Antibody Fv variants against a Eubacteriales regulatory protein

Target, a regulatory protein from Eubacteriales: MYMKLIDVGFGNSVSADRIVAIVTTDSLPIRRMIQDAKDTGRAIDVTCGKKTLAVLITDSDHLILSADDVESIKSKLTDN

Starting Fv: VH: QVQLQQWGAGLLKPSETLSLTCAVYGGSVSDVDWSWIRQPPGKGLEWIGEIELGEIKKYNPSLKSRVTMSVDTSKNQFSLKVSSVTAADTAVYFCARVVDRYNYFDVWGKGTTVTVSS VL: QSVLTQPPSASGTPGQRVSISCSGSSSNLRRADVWWYQQLPGTAPKLLIFKNNKRPSGVPDRFSGSKSGTSASLAISGLRSEDEADYYCAARKDDNGPPVFGTGTKVTVL

Computed backbone of the complex, before any changes:
């Protein structure tokens, strides 16, 4: 069985096939979504205190907050 | 270049509500994140709260029950209220811009001195 | 509650080098970016250093920052009388969360 893991910073990984979307934090709808996820225990912050540059939306409705930018994470998804 | 002008009542009695306003020039109050920070006399800096993109509000947990922040987009201003003040709320209050890319405070208002009489 | 600890004071004579430490009580500081602010008497804080060791435009290169593990340092080389001020480190802790300021260091130029 093959499971692709991608690095989301600071030695943390996520299963590539569980990611629904990768978005920036530049818009208010995304900021509202992040706050709601934090308030309901669905946010997984792996930024280690650095600025969140990417949000990975998972199929379990958890948000992974990463300090790696969207383009960096996208390139990991397309690599073999 | 962003500049901040801040004002509000400087002398309060205990139990009154502190109200401060910060006007934003050279930018939009809704485009970035803004913060309130205070400094009691002879002491260090204490973060009060932050308004993200004109809407999302985050508060220092130790102050959350007494603090309200708001935004007036038509006036390009954001505001702070601290209810039920005591002598412990005596401080210089600053508004500041949060630099979105690096999450630090780069532009500060000149400060508003607030004194709560005993 | 986490705090960034600084020595309460530091001093030197003109031309000397002064260093100010900033240490955290948690492993989160190990990976967090540290900022430094200068506050001259009666004024608002001014950004001196960001991202551990970067200087904004207009800050002299005699100000330098470094970070190792859970400790950060600000150094002032070629100390001048105008450097007499309060200095604060700052960081955002876990969860990309609220900022924490250091306890502050008063630098005196003898």
């Amino acid at each position: 069985m093959y499971m692709k893991l991608i690095d989301v910073g600071f030695g943390n990984s996520v299963s590539a096939d569980r990611i629904v979307a990768i978005v920036t934090t530049d818009s208010l709808p995304i900021r509202r979504m992040i706050q709601d996820a934090k308030d309901t225990g669905r946010a997984i912050d792996v930024t280690c205190g650095k600025k969140t540059l990417a949000v990975l939306i998972t199929d379990s409705d958890h948000l992974i907050l990463s300090a790696d930018d969207v383009e960096s994470i996208k390139s990991k998804l397309t690599d073999n | 270049q962003v500049q901040l002008q801040q004002w509000g009542a400087g002398l309060l009695k205990p139990s009154e509500t502190l109200s401060l306003t910060c006007a934003v020039y050279g930018g939009s109050v809704s485009d970035v994140d803004w913060s309130w920070i205070r400094q009691p006399p002879g002491k260090g800096l204490e973060w009060i709260g932050e308004i993200e993109l004109g809407e999302i509000k985050k508060y220092n947990p130790s102050l959350k029950s007494r603090v309200t922040m708001s935004v007036d987009t038509s006036k390009n201003q954001f505001s702070l209220k601290v209810s039920s003040v005591t002598a412990a709320d005596t401080a210089v209050y600053f508004c500041a811009r949060v630099v979105d890319r690096y999450n630090y405070f780069d532009v500060w208002g000149k400060g508003t001195t607030v004194t709560v009489s005993s | 509650q986490s705090v960034l600890t600084q020595p309460p004071s530091a001093s030197g004579t003109p031309g000397q080098r002064v260093s100010i430490s900033c240490s955290g009580s948690s492993s989160n500081l190990r990976r967090a970016d540290v900022w430094w602010y200068q506050q001259l008497p009666g004024t608002a804080p001014k950004l001196l250093i960001f991202k551990n060791n970067k200087r904004p435009s207009g800050v002299p290169d005699r100000f330098s920052g470094s970070k190792s593990g859970t400790s950060a340092s600000l150094a002032i080389s070629g100390l001048r009388s105008e450097d007499e001020a309060d200095y604060y480190c700052a960081a955002r802790k876990d969860d990309n969360g609220p900022p924490v300021f250091g306890t502050g260091t008063k630098v005196t130029v003898l």

The site was rich in positive charge. It centred on a helix bearing Leu28, Arg31, Arg32, Gln35 and Lys38, the adjoining Thr25 to Ser27, and a loop from Thr47 to Thr52. Antibody residues carry H: or L: and are numbered sequentially along each chain, while target residues have no prefix. All structures and outcomes were computed, and none was measured. Each step started from the best design so far, called the parent sequence.

Step 1 was H:D100Y/L:K93E. H:Asp100 had formed salt bridges with Arg31 and Lys51 but sat near Asp26, and L:Lys93 had grazed Cys48 and Gly49. Predicted binding was about unchanged, and the parent sequence was kept. The tyrosine lay against Thr25, Arg31 and Lys51 and hydrogen-bonded to the Thr52 backbone, perhaps offsetting the lost charge pairs.

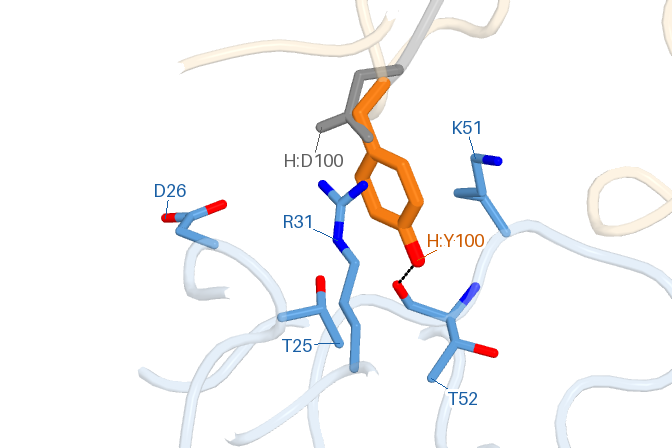
H:D100Y beside Thr25, Arg31, Lys51 and Thr52, with the old side chain gray, the new one orange and target residues blue. Each close-up shows one of several predicted models, with close polar atoms joined by dashes; the description keeps to bonds found in a majority of the models.

Step 2, H:E55W/H:I56R, replaced a glutamate paired with Arg32 and an isoleucine resting on Leu28, Arg32 and Gln35. Applied to the parent sequence, it was predicted to disfavor binding heavily. No reliable pose emerged, but removing an acid and adding a base beside Arg32 plausibly caused repulsion.

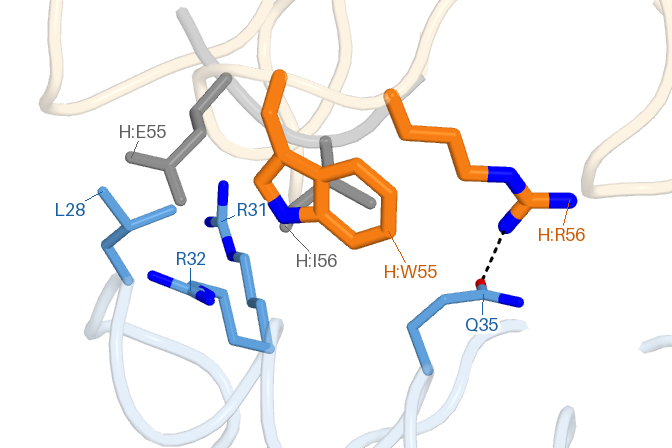
H:E55W/H:I56R with Leu28, Arg31, Arg32 and Gln35.

In step 3, H:L53Q/L:N96K, the leucine had contacted Leu28 and Arg31, and the asparagine had brushed Lys51 and Thr52. Bearing these mutations, the Fv was expected to bind far less strongly. Its placement was uncertain; lost hydrophobic contact or added positive charge could have been responsible.

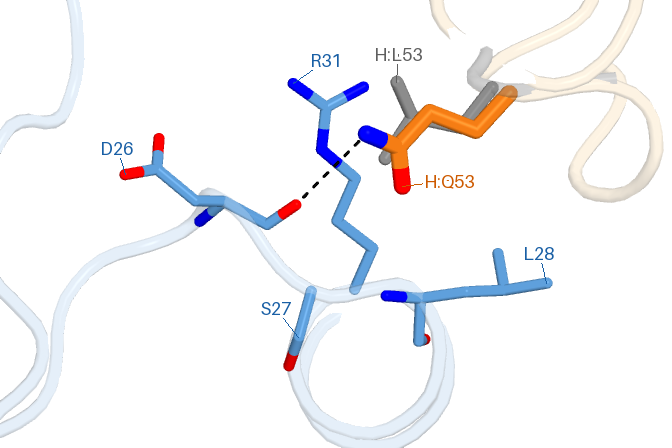
H:L53Q with Asp26, Ser27, Leu28 and Arg31.

Step 4 made L:D33Y/L:D95K. L:Asp33 had paired with Lys50, and L:Asp95 had made backbone hydrogen bonds with Lys38 and the like-charged Asp45. The computed verdict was strongly destabilizing for binding. No pose could be trusted, but two fewer acids and an extra lysine probably suited this basic surface poorly.

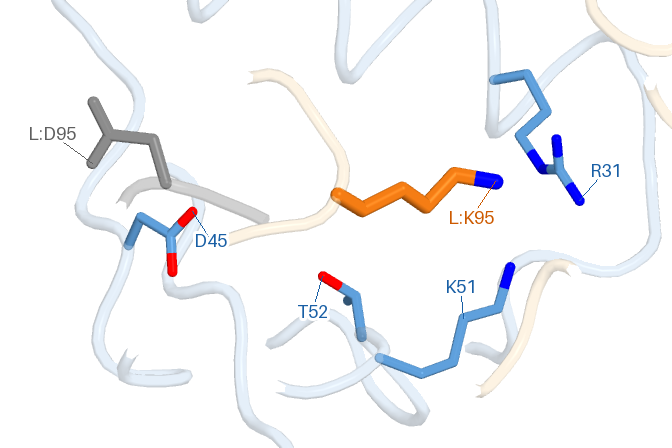
L:D95K overlaid on the parent pose, with Arg31, Asp45, Lys51 and Thr52.

Step 5, H:N103D/L:N96D, changed two asparagines that had only skimmed Lys51. With these mutations, binding was predicted to be better, and the variant became the parent sequence. L:Asp96 formed a salt bridge with Lys38, while H:Asp103 stayed marginal. L:Asp95 lost its backbone hydrogen bonds but also its closeness to Asp45. Better charge matching was the likely benefit.

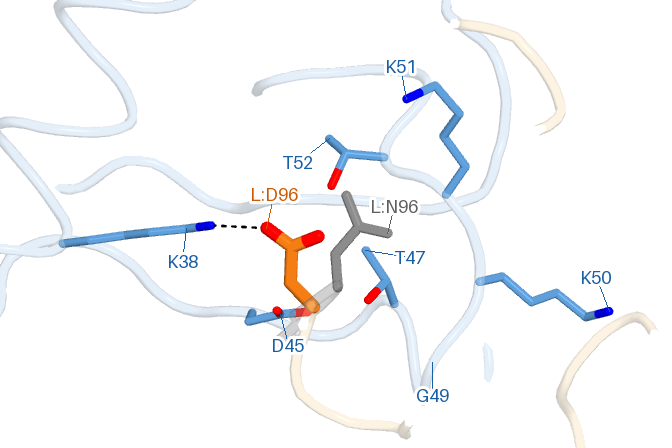
L:N96D with Lys38, Asp45, Lys51 and Thr52.

Step 6 was H:D33L/H:D100I/L:D94T. These aspartates had, respectively, paired with Arg31, paired with Arg31 and Lys51, and grazed Gly49. The change was a large predicted loss for binding. It gave no dependable pose, possibly because those basic residues had lost acidic partners.

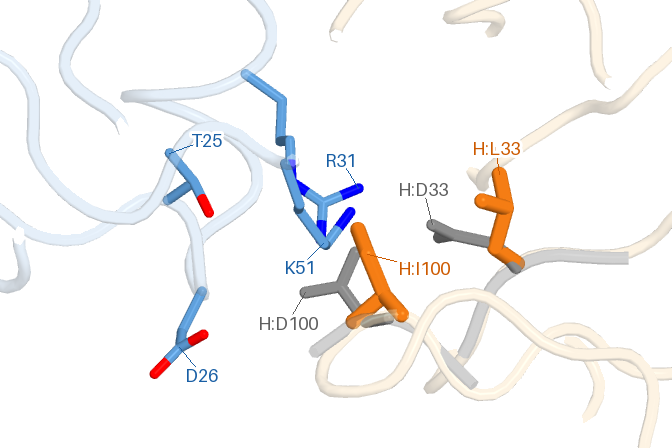
H:D33L/H:D100I overlaid on the parent pose, with Thr25, Asp26, Arg31 and Lys51.

Step 7, L:R92Y/L:D94S, altered two residues that had scarcely reached Gly49. It was predicted to strengthen binding and was carried forward. L:Tyr92 settled against Lys50 and Lys51, while L:Ser94 made no lasting contact. L:Arg31 and L:Asp33 lost their polar links to Lys50, and H:Ile56 shifted along the helix. Replacing a positive side chain with a ring beside two lysines may have helped.

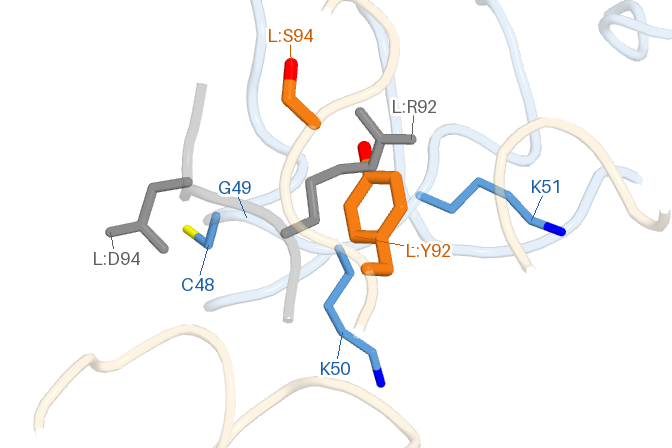
L:R92Y/L:D94S with Cys48, Gly49, Lys50 and Lys51.

Step 8 made H:L53A/H:E55R/L:R31Y. The leucine had covered Ser27, Leu28 and Arg31, the glutamate had paired with Arg32, and the arginine had contacted Cys48 and Lys50. In the model, this set strongly disfavored binding. The new contacts could not be established, though less packing and an arginine facing Arg32 were plausible costs.

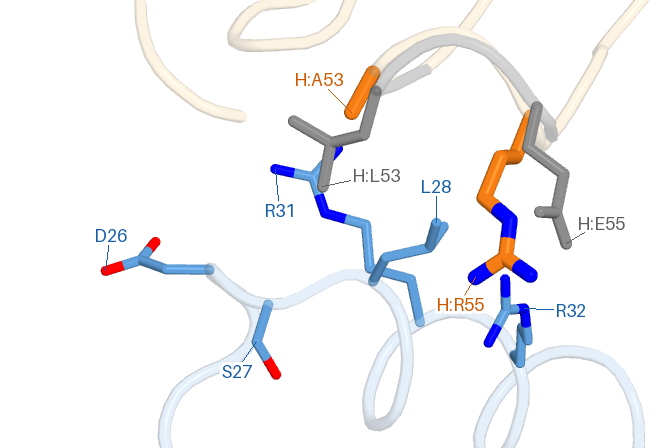
H:L53A/H:E55R overlaid on the parent pose, with Ser27, Leu28, Arg31 and Arg32.

Step 9, H:L53F/H:E55D/H:R101Q, changed the same leucine and glutamate, plus an arginine that had touched Thr25 and Arg31 and paired with Asp26. This Fv was predicted to bind much less strongly. It took a different pose, with H:Phe53 against Thr25, Arg31, Ile34 and Thr52, H:Asp55 paired with Lys38, and H:Gln101 hardly engaged. The bulkier ring and shorter acid may have fitted the original arrangement poorly.

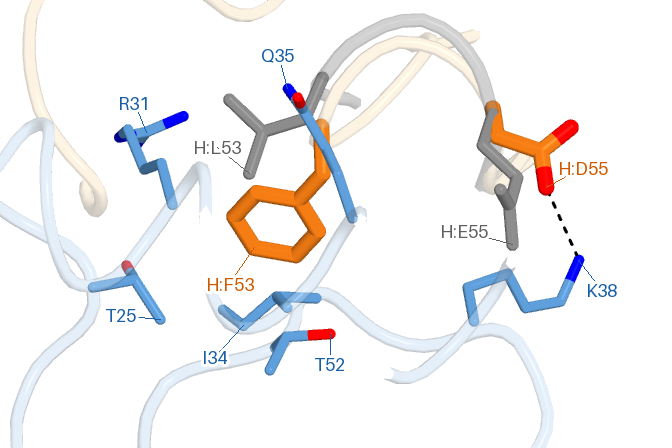
H:L53F/H:E55D with Thr25, Arg31, Ile34 and Lys38, the parent overlaid on the variant's pose.

Step 10 was H:D100Q/H:R101Y/H:Y102Q. H:Asp100 had made a backbone hydrogen bond with Lys51, H:Arg101 had paired with Asp26, and H:Tyr102 had leaned on Lys51. The set was computed to be destabilizing for binding. H:Tyr101 hydrogen-bonded to Asp26, but both glutamines made only faint contact, suggesting that the loop had lost its hold on Lys51.

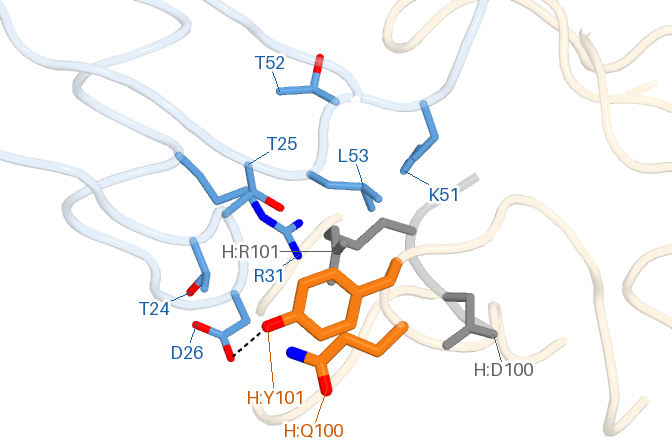
H:D100Q/H:R101Y with Thr25, Asp26, Arg31 and Lys51.

Step 11, H:D33W/H:L53E, replaced an acidic partner of Arg31 and the leucine over Ser27, Leu28 and Arg31. With both mutations made, binding was expected to be far poorer. No convincing pose resulted. An added acid apparently could not make up for disturbing a salt bridge and a hydrophobic contact.

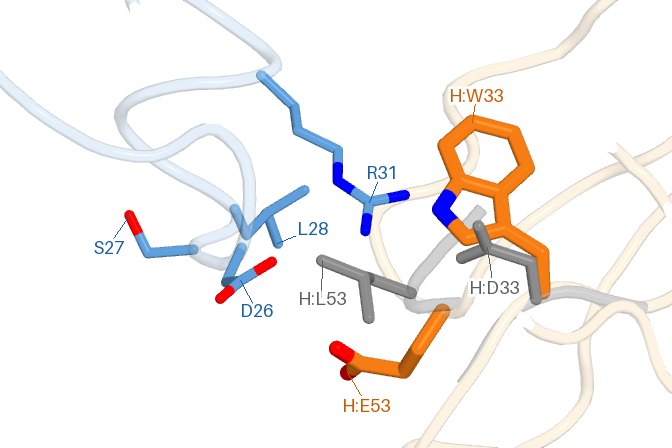
H:D33W/H:L53E overlaid on the parent pose, with Asp26, Ser27, Leu28 and Arg31.

Step 12 made H:V32S/H:D100Y/H:D103N. The valine had lacked any regular contact, H:Asp100 had a backbone hydrogen bond with Lys51, and H:Asp103 had by now paired with that lysine. This was a predicted gain for binding and became the parent sequence. H:Tyr100 spanned Thr25, Arg31, Lys51, Thr52 and Leu53 and hydrogen-bonded to the Thr52 backbone. The restored H:Asn103 still touched Lys51, which now paired with H:Glu50, while L:Tyr92 left both lysines. The broad packing of H:Tyr100 may have helped, but it also appeared in the neutral step 1, so its context or companion mutations probably mattered.

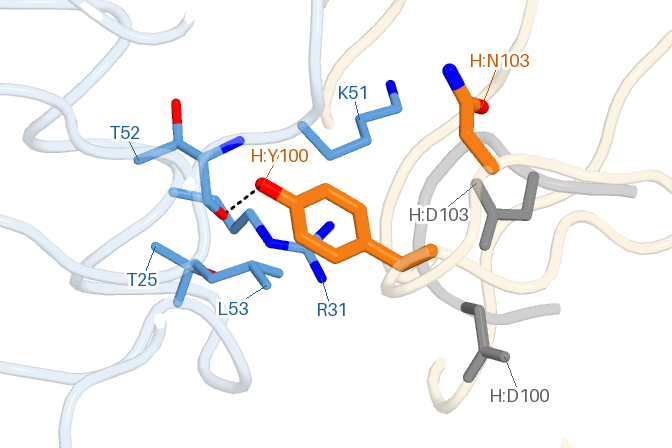
H:D100Y/H:D103N with Thr25, Arg31, Lys51, Thr52 and Leu53.

Step 13, H:L53Q/H:Y100Q, replaced that tyrosine and the leucine on Leu28, both of which had lain against Arg31. It was predicted to weaken binding greatly. The Fv could not be placed reliably, and flexible, polar glutamines were probably poor substitutes for these packing side chains.

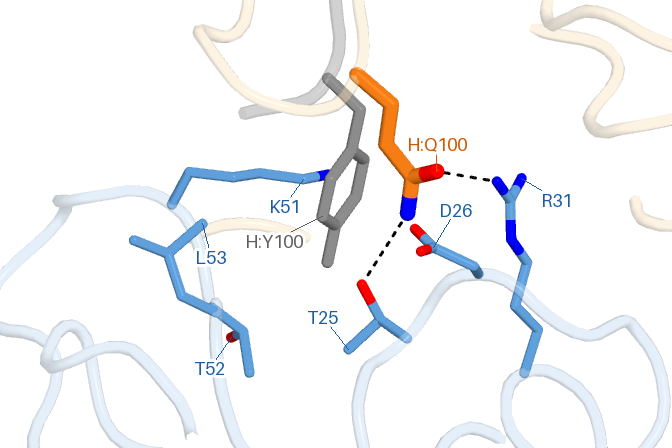
H:Y100Q with Thr25, Arg31, Lys51, Thr52 and Leu53.

Step 14, H:L53F/L:D33Q, changed the same leucine and an aspartate that was again paired with Lys50. Applied to the parent sequence, it disfavored binding in the model. The phenylalanine kept the leucine's contacts and added Asp26, while the glutamine touched Lys50 without a salt bridge. Either the missing charge or the larger ring could have been the cost.

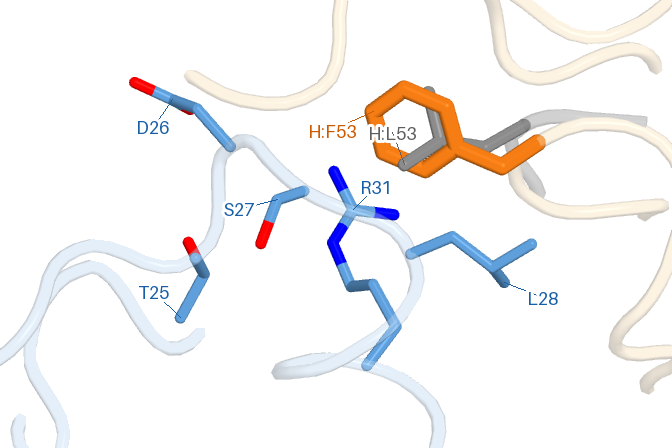
H:L53F with Asp26, Ser27, Leu28 and Arg31.

In step 15, H:E55Q/H:R101F, the glutamate had paired with Arg32, and the arginine had come to touch Leu53 and pair with Asp69. The resulting Fv was predicted to bind far less strongly. H:Gln55 hydrogen-bonded to Arg32, and H:Phe101 met Asp26 and Leu53. These contacts seemingly could not replace the salt bridges, including the one lost between H:Glu50 and Lys51.

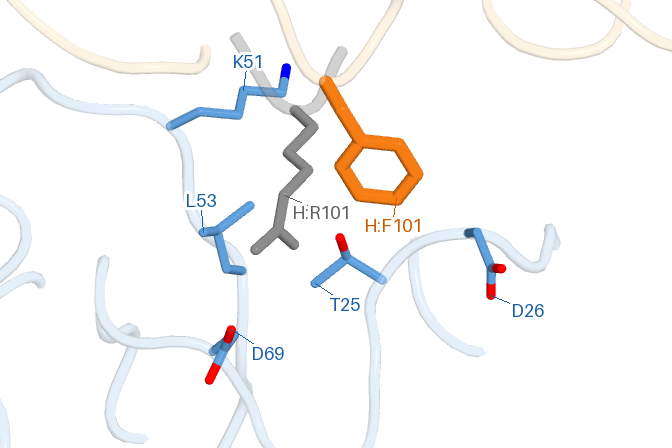
H:R101F with Asp26, Leu53 and Asp69.

Step 16 was H:E50Q/L:R31K. The glutamate had paired with Lys51, and the arginine had made backbone-mediated hydrogen bonds with Phe10 and Lys50. The predicted effect on binding was strongly destabilizing. Neither replacement held a steady contact, suggesting that even conservative mutations can remove a needed charge or hydrogen-bonding reach.

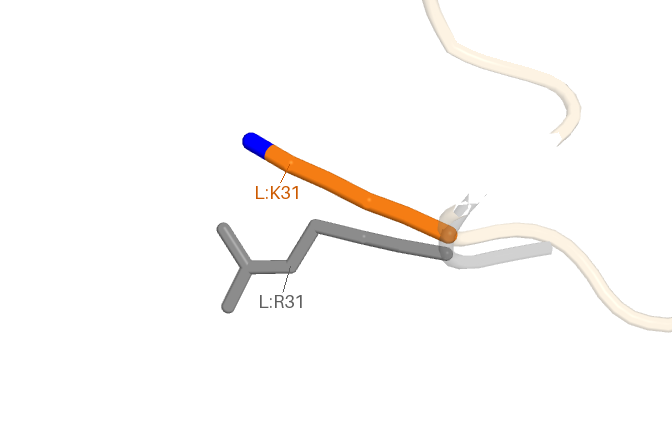
L:R31K, the parent overlaid on the variant's pose, with no target residue near enough to draw.

The best design came from step 12 and was predicted to bind far better than the start, with moderate confidence in its modelled interface. It carried H:V32S/H:D100Y/L:R92Y/L:D94S/L:N96D.

Final Fv: VH: QVQLQQWGAGLLKPSETLSLTCAVYGGSVSDSDWSWIRQPPGKGLEWIGEIELGEIKKYNPSLKSRVTMSVDTSKNQFSLKVSSVTAADTAVYFCARVVYRYNYFDVWGKGTTVTVSS VL: QSVLTQPPSASGTPGQRVSISCSGSSSNLRRADVWWYQQLPGTAPKLLIFKNNKRPSGVPDRFSGSKSGTSASLAISGLRSEDEADYYCAAYKSDDGPPVFGTGTKVTVL

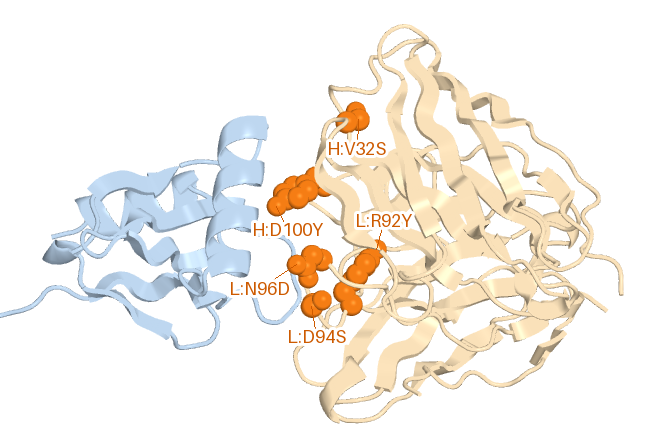
The final complex, with the target pale blue, the Fv pale orange and side chains that differ from the start as orange spheres.

Overall, the predictions favored acids facing the target's basic residues: H:Asp33 and H:Glu52 at Arg31, H:Glu55 at Arg32, H:Glu50 and H:Glu52 at Lys51, L:Asp33 at Lys50, and L:Asp95 and L:Asp96 at Lys38. They also favored aliphatic H:Leu53 and H:Ile56 over Leu28, aromatic H:Tyr100 between Arg31 and Lys51 in the final context, and arginine where it had specific partners, as H:Arg101 and L:Arg31 did. They argued against stripping paired acids without compensating contacts, adding positive charge near Arg32 or Lys38, and making H:Leu53 smaller, polar or aromatic. Because every step combined mutations, these preferences for single positions remain inferences.